The target is a hemerythrin HHE cation binding domain-containing protein from Pseudomonadota, or possibly one domain of it. The site considered here is a mostly helical surface where histidines and nonpolar side chains lie among many charged ones.

Target sequence: MKRAAALKALSMDHHHGLVLARKAKMAASCEKTQNSEKQQIWTELLAHGKNVLMSHFVIEESYLAAALKALNDPNVDQLVDQLYAEHETLRQLLSPNTVRDTANLKMLGELLEQHIRFEERELFEIAQMKLDDQTLQTIAAACSTKHH

The starting design, a 70-residue minibinder: SEEEEDEEELKKQVKYYEMMKKLFEEAGDDGTTEEEKEDLEWFKKWLEDFKKEVKEKKKRRGKKGKKHKK

Every structure and every effect on binding described here comes from computation, not experiment. Each variant changes the working design, meaning the best binder so far, and is compared with it. The starting design has no reliably predicted position on the target, so its contacts are unknown.

## Variant 1: Glu35Val

Could Glu35Val, which puts a small, branched, nonpolar side chain in the binder's second helix, cost it some grip on the target? Yes, the predicted grip loosens. The variant cannot be placed reliably either, so no contact explains the loss.

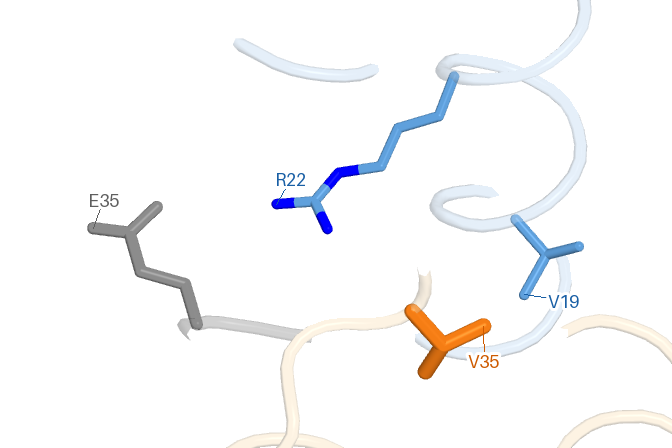
Glu35Val near target Val19 and Arg22, with the old binder laid onto the new pose, the old side chain gray, the new one orange and target residues blue. In every panel, a dashed line is a polar contact in that particular model; the text follows the consensus of the predictions, so the two can differ.

## Variant 2: Glu35Tyr

What's the verdict on Glu35Tyr, which trades the same acid for an aromatic ring? Unfavorable: weaker predicted binding. The pose remains uncertain, and Glu35 stays.

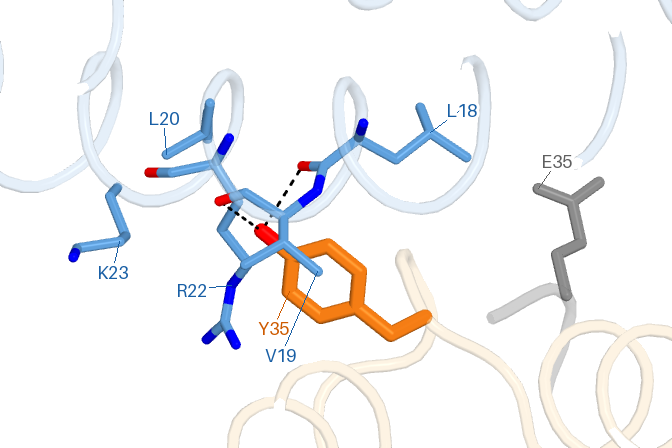
Glu35Tyr near target Leu18, Val19 and Arg22, with the old binder overlaid on the new pose.

## Variant 3: Asp39Asn

Does binding get worse or better with Asp39Asn, which removes a charge from the second helix while keeping a similar shape? Worse, most likely, according to the model. The charge may matter, though there is no dependable pose to show why.

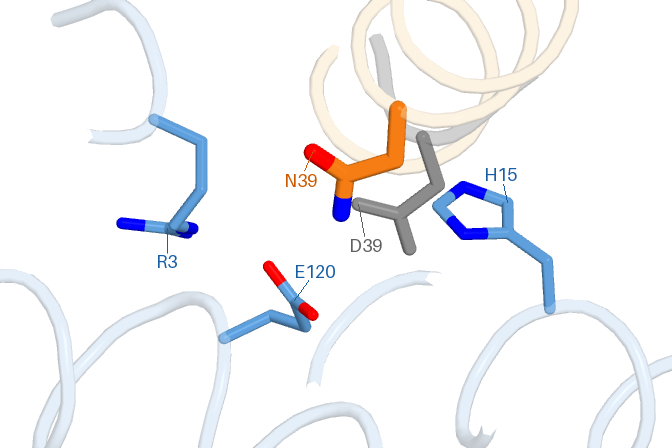
Asp39Asn near target Arg3, His15 and Glu120, with the old binder overlaid on the new pose.

## Variant 4: Asp39Gln/Phe43Tyr/Trp46Asp

Does Asp39Gln/Phe43Tyr/Trp46Asp, along one face of the second helix, improve complementarity with the target? No, predicted binding worsens. The pose is unresolved, and none of the three changes can be blamed alone.

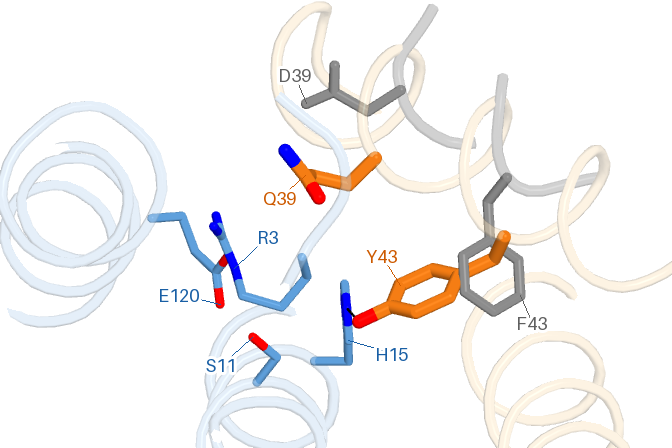
Asp39Gln and Phe43Tyr near target Arg3, Ser11, His15 and Glu120, with the old binder overlaid on the new pose.

## Variant 5: Glu35Leu

Would Glu35Leu, a nonpolar change well suited to a helix, be worth keeping? No, computed binding declines, still without a clear pose. Valine's poor fit to helices is therefore unlikely to be the whole problem at this position.

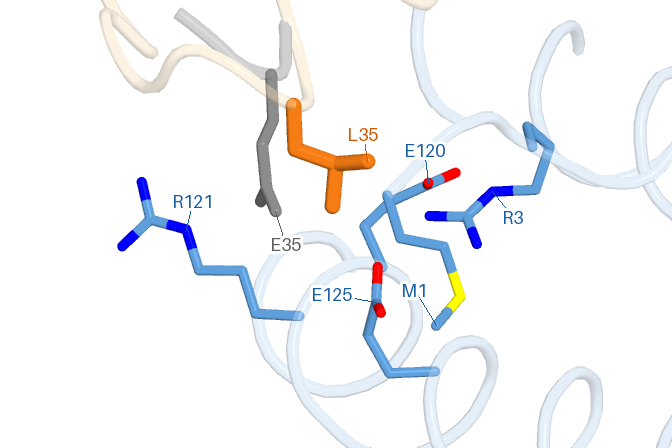
Glu35Leu near target Arg3, Glu120 and Arg121, with the old binder overlaid on the new pose.

## Variant 6: Glu35Trp

Does the much bulkier Glu35Trp weaken or strengthen the association? It is predicted to weaken it, and placement stays uncertain. Four uncharged replacements of different shapes have now lost ground, suggesting that the acid itself is useful.

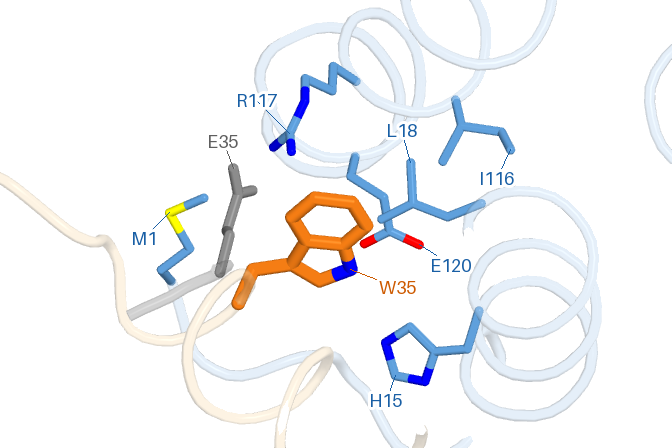
Glu35Trp near target His15, Leu18 and Arg117, with the old binder overlaid on the new pose.

## Variant 7: Glu35Ala/Asp39Asn/Phe50Leu

Could Glu35Ala/Asp39Asn/Phe50Leu, which takes two acids and a ring from the second helix, cost the binder some grip? Yes, the modelled grip loosens. No contacts can be trusted here. Asp39Asn is unfavorable alone, but the share of the other two changes is unknown.

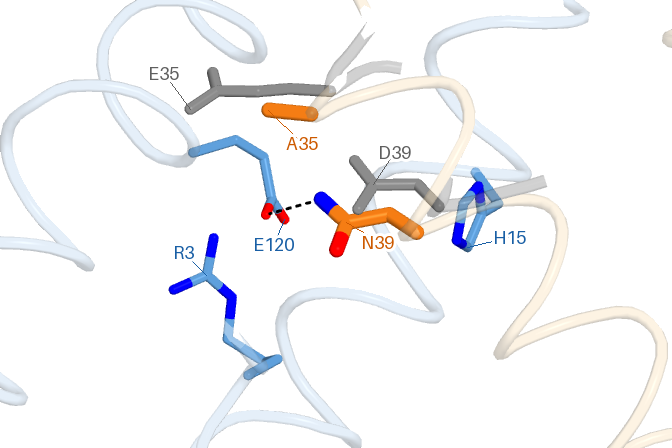
Glu35Ala and Asp39Asn near target Arg3, His15 and Glu120, with the old binder overlaid on the new pose.

## Variant 8: Tyr17Arg/Phe24Met/Trp42Ala

What's the verdict on Tyr17Arg/Phe24Met/Trp42Ala, which replaces two aromatic residues in the first helix and one in the second? Unfavorable: binding is expected to weaken. Losing these rings could cost packing within the binder or against the target, but without a settled pose this is conjecture.

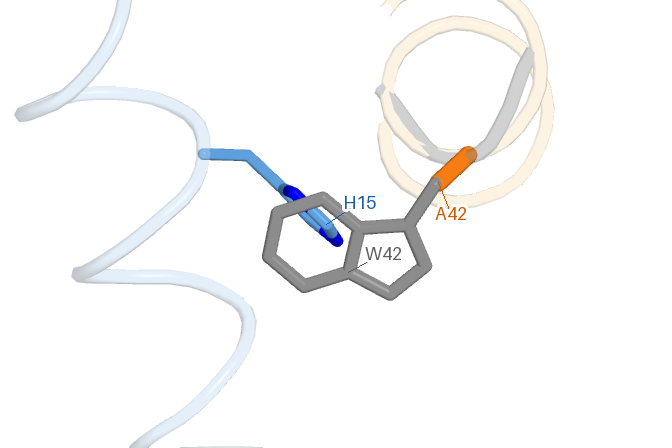
Trp42Ala near target His15, with the old binder overlaid on the new pose.

## Variant 9: Lys70Gln

Does binding get worse or better with Lys70Gln, at the tip of the binder's tail? Most likely neither, by the prediction. The pose is still undetermined, and the starting sequence remains the working design.

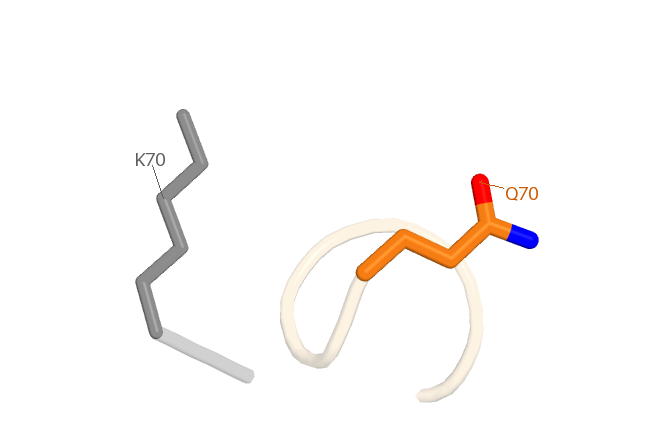
Lys70Gln, with the old binder overlaid on the new pose and no target residue close enough to draw.

## Variant 10: Asp39Ile

Does Asp39Ile, a nonpolar replacement in the second helix, improve complementarity? No, modelled binding worsens, again with no reliable placement. Both an amide and a hydrocarbon fall short of aspartate, which points to a role for its charge.

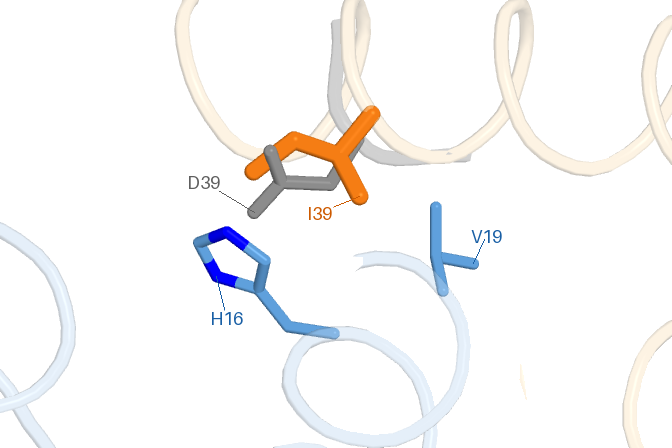
Asp39Ile near target His16 and Val19, with the old binder overlaid on the new pose.

## Variant 11: Glu53Lys

Would Glu53Lys, a charge reversal late in the second helix, be worth keeping? Yes, predicted binding improves greatly, and this becomes the working design.

The binder now takes a credible pose, yet Lys53 makes no consistent contact with the target, so its contacts do not explain the gain. The effect may be indirect, perhaps through the balance of charges along the binder's helix.

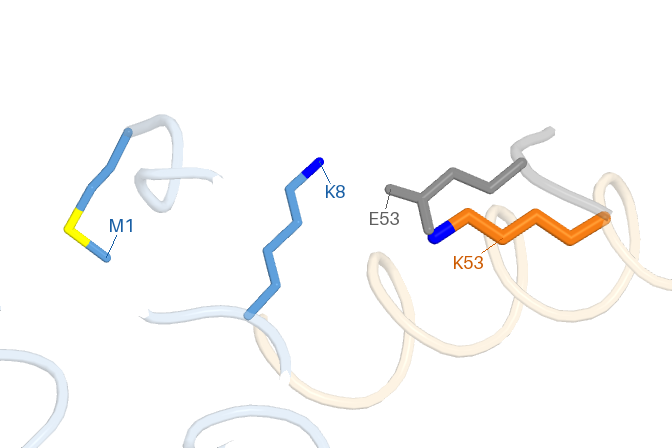
Glu53Lys with target Met1 and Lys8.

## Variant 12: Glu38Leu

Binder Glu38, in the second helix, lies against target Arg121 and forms a salt bridge with it. Does Glu38Leu weaken or strengthen the association? It weakens it sharply in the prediction, and Glu38 stays.

The variant no longer has a dependable pose. Leucine could rest against an arginine but cannot pair with its charge, so the lost salt bridge is the likely cause.

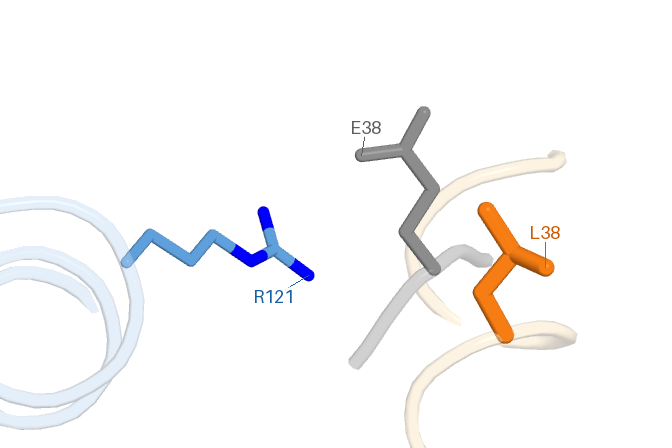
Glu38Leu with target Arg121.

## Variant 13: Phe43Gln

Binder Phe43, in the second helix, rests on target His15 and Val19. Could Phe43Gln cost some grip? No, the predicted grip tightens greatly, and Gln43 joins Lys53 in the working design.

The pose shifts, and Gln43 lies against target His15 and Leu18. In the binder's first helix, Glu9 now meets target Met12, while Gln13 and Tyr16 meet target His15. Binder Tyr16 gives up its contact with target Val19 and its hydrogen bond to target Lys23, and binder Tyr17 loses a hydrogen bond to target His16. The slimmer, polar glutamine probably lets both helices settle better around His15.

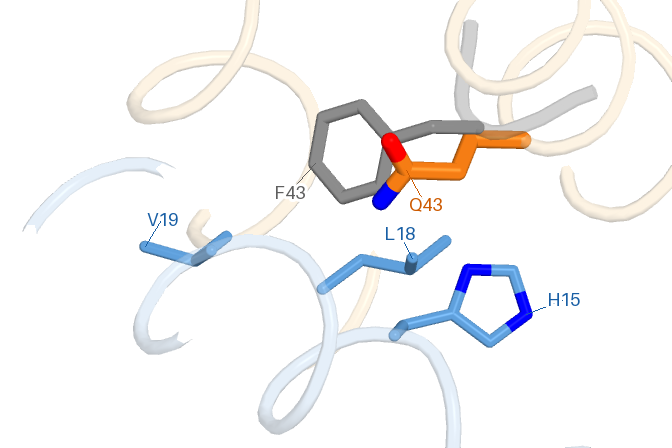
Phe43Gln with target His15, Leu18 and Val19.

## Variant 14: Glu26Gln/Ala27Pro/Phe50Leu

In the binder's first helix, Glu26 grazes target Met26 and Ala27 sits against it. In the second, Phe50 contacts target Lys8 and Met12. What's the verdict on Glu26Gln/Ala27Pro/Phe50Leu? Strongly unfavorable: much weaker predicted binding.

The pose becomes uncertain. Proline may disrupt the first helix, and leucine may cover Met12 less well than phenylalanine, but the effects cannot be separated.

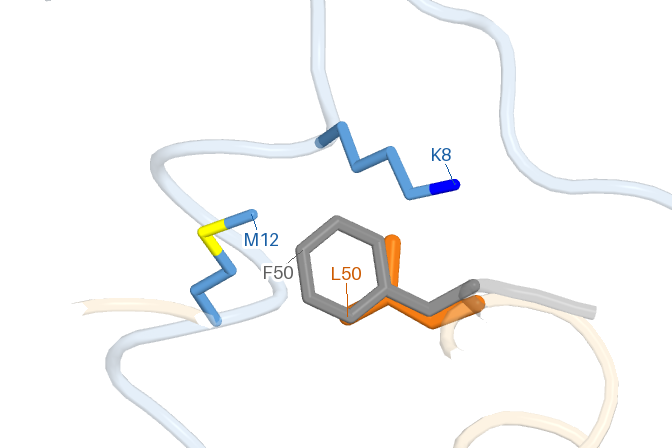
Phe50Leu near target Lys8 and Met12, with the variant laid onto the earlier design's pose.

## Variant 15: Glu9Arg/Tyr16Phe/Glu36Arg

Binder Glu9 touches target Met12, and binder Tyr16 lies against target His15 and His16, hydrogen bonding to the latter. Binder Glu36, in the second helix, forms salt bridges with target Arg22 and Lys25, though it is also near target Glu113. Does binding get worse or better with Glu9Arg/Tyr16Phe/Glu36Arg? Much worse, the model suggests.

No clear pose survives. Arginine at 36 would face two positive residues, and phenylalanine lacks tyrosine's hydrogen-bonding hydroxyl. Either could contribute, as could the reversal at 9.

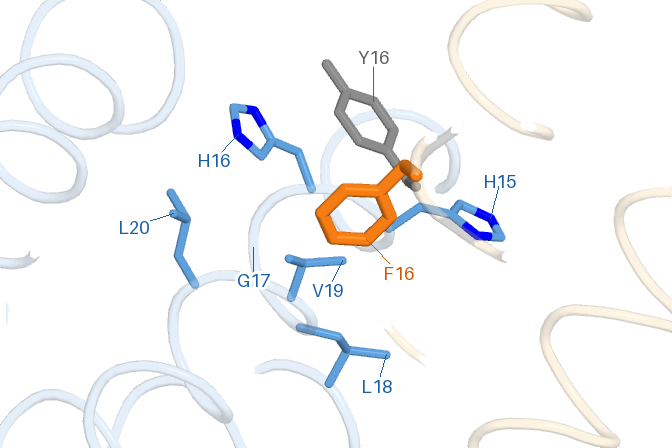
Tyr16Phe near target His15, His16 and Val19, with the variant laid onto the earlier design's pose.

## Variant 16: Trp46Phe

Binder Trp46, in the second helix, contacts target Lys8, Ser11, Met12 and His15, and hydrogen bonds to Ser11. Does Trp46Phe improve complementarity? No, predicted binding is essentially unchanged, and Trp46 stays.

Phe46 still touches Ser11, Met12 and His15 but loses Lys8 and the hydrogen bond, while binder Gln13 gains contact with target Met12. The smaller ring seems to supply most of the useful packing.

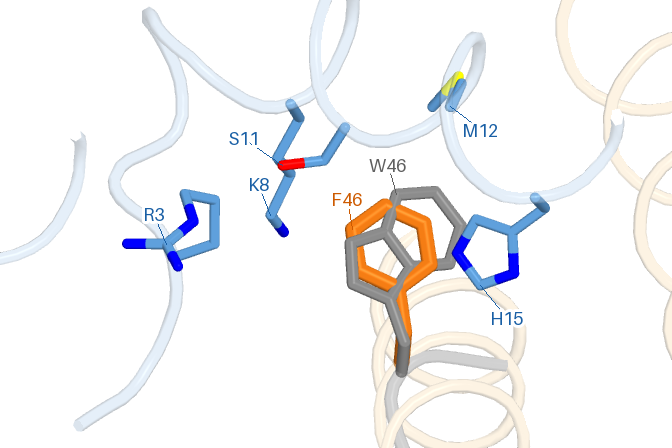
Trp46Phe with target Lys8, Ser11, Met12 and His15.

## Variant 17: Phe24His/Thr32Asn/Lys53Asp

Binder Phe24, in the first helix, leans on target Arg22, and binder Thr32, in the connecting loop, hydrogen bonds to that arginine. Binder Lys53 now sits near the like charge of target Lys8. Would Phe24His/Thr32Asn/Lys53Asp be worth keeping? Yes, computed binding improves, and all three changes enter the working design.

Asp53 forms salt bridges with target Lys2 and Lys8. His24 only brushes Arg22, while Asn32 keeps the hydrogen bond. Arg22 also gains a hydrogen bond from the backbone of binder Gly31 and packing from binder Glu36, although binder Ala27 leaves target Met26.

Turning repulsion into attraction at 53 is a plausible reason, but that change is not tested alone. Nor is charge the whole story, since lysine far outperforms glutamate there in the starting design. Side-chain length or the pose adopted with Gln43 may make the difference.

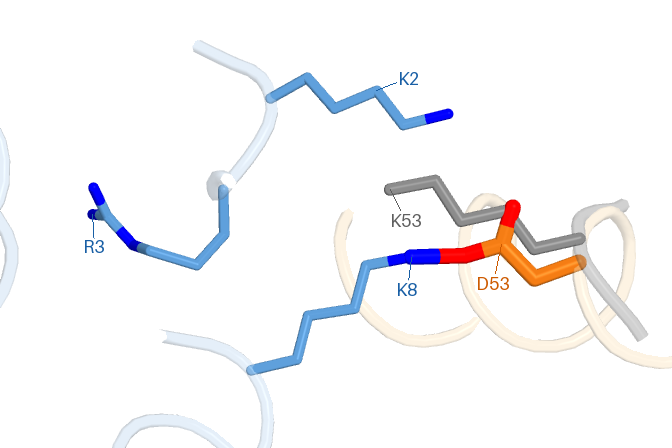
Lys53Asp with target Lys2, Arg3 and Lys8.

## Variant 18: Trp46Phe revisited

In the updated working design, Trp46 contacts target Ser11, Met12 and His15, still hydrogen bonding to Ser11. Does Trp46Phe weaken or strengthen the association here? It does neither to any real extent in the model, so Trp46 remains.

Phe46 keeps all three packing partners without the hydrogen bond. Binder Gln13 again gains target Met12, and binder Tyr16 loses its hydrogen bond to target His16. A second neutral result suggests that the bond to Ser11 is dispensable.

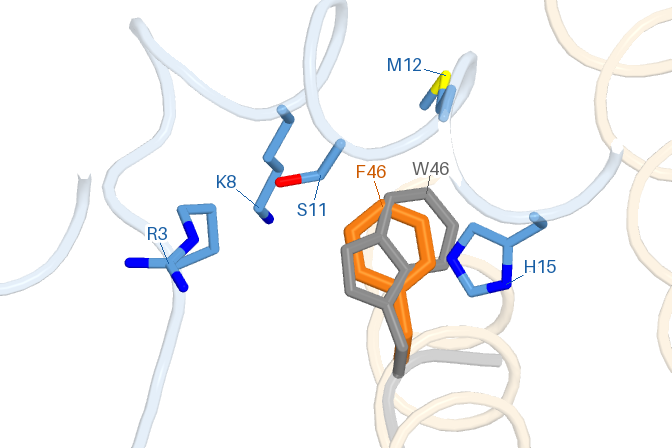
Trp46Phe with target Lys8, Ser11, Met12 and His15.

## What this target wants

The best design overall is variant 17, which carries Phe24His/Thr32Asn/Phe43Gln/Glu53Asp relative to the start. Its predicted binding is far better than the starting design's, and its interface is modelled with confidence.

Final sequence: SEEEEDEEELKKQVKYYEMMKKLHEEAGDDGNTEEEKEDLEWQKKWLEDFKKDVKEKKKRRGKKGKKHKK

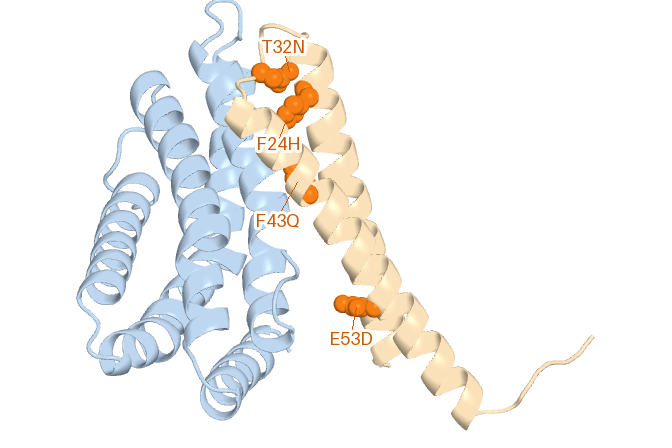
The final complex, with the target pale blue, the binder pale orange and side chains that differ from the start as orange spheres.

The predictions favor acidic side chains facing the target's basic residues. Binder Glu35 pairs with target Arg117, Glu38 with Arg121, and Asp39 with both. Binder Glu36 pairs with target Arg22 and Lys25, while the binder's loop hydrogen bonds to Arg22. Binder Asp53 reaches target Lys2 and Lys8, though the preferred charge at 53 appears to depend on the rest of the design.

Between these charges, the predictions favor close packing. Binder Tyr16, Trp42 and Trp46 surround target His15 together with Gln13 and Gln43. Glutamine does much better than phenylalanine at 43, whereas tryptophan and phenylalanine serve about equally at 46. Binder Phe50 and Glu9 cover target Met12, and the binder's nonpolar Met19, Met20 and Leu23 lie along the target helix from Leu18 to Met26.

The clearest thing to avoid is removing the binder's acids at 35, 38 or 39, since every single replacement tried there weakens predicted binding. Proline at 27, arginine at 9 or 36, and loss of the rings at 42, 46 or 50 also deserve caution, although the evidence against them comes only from combined changes.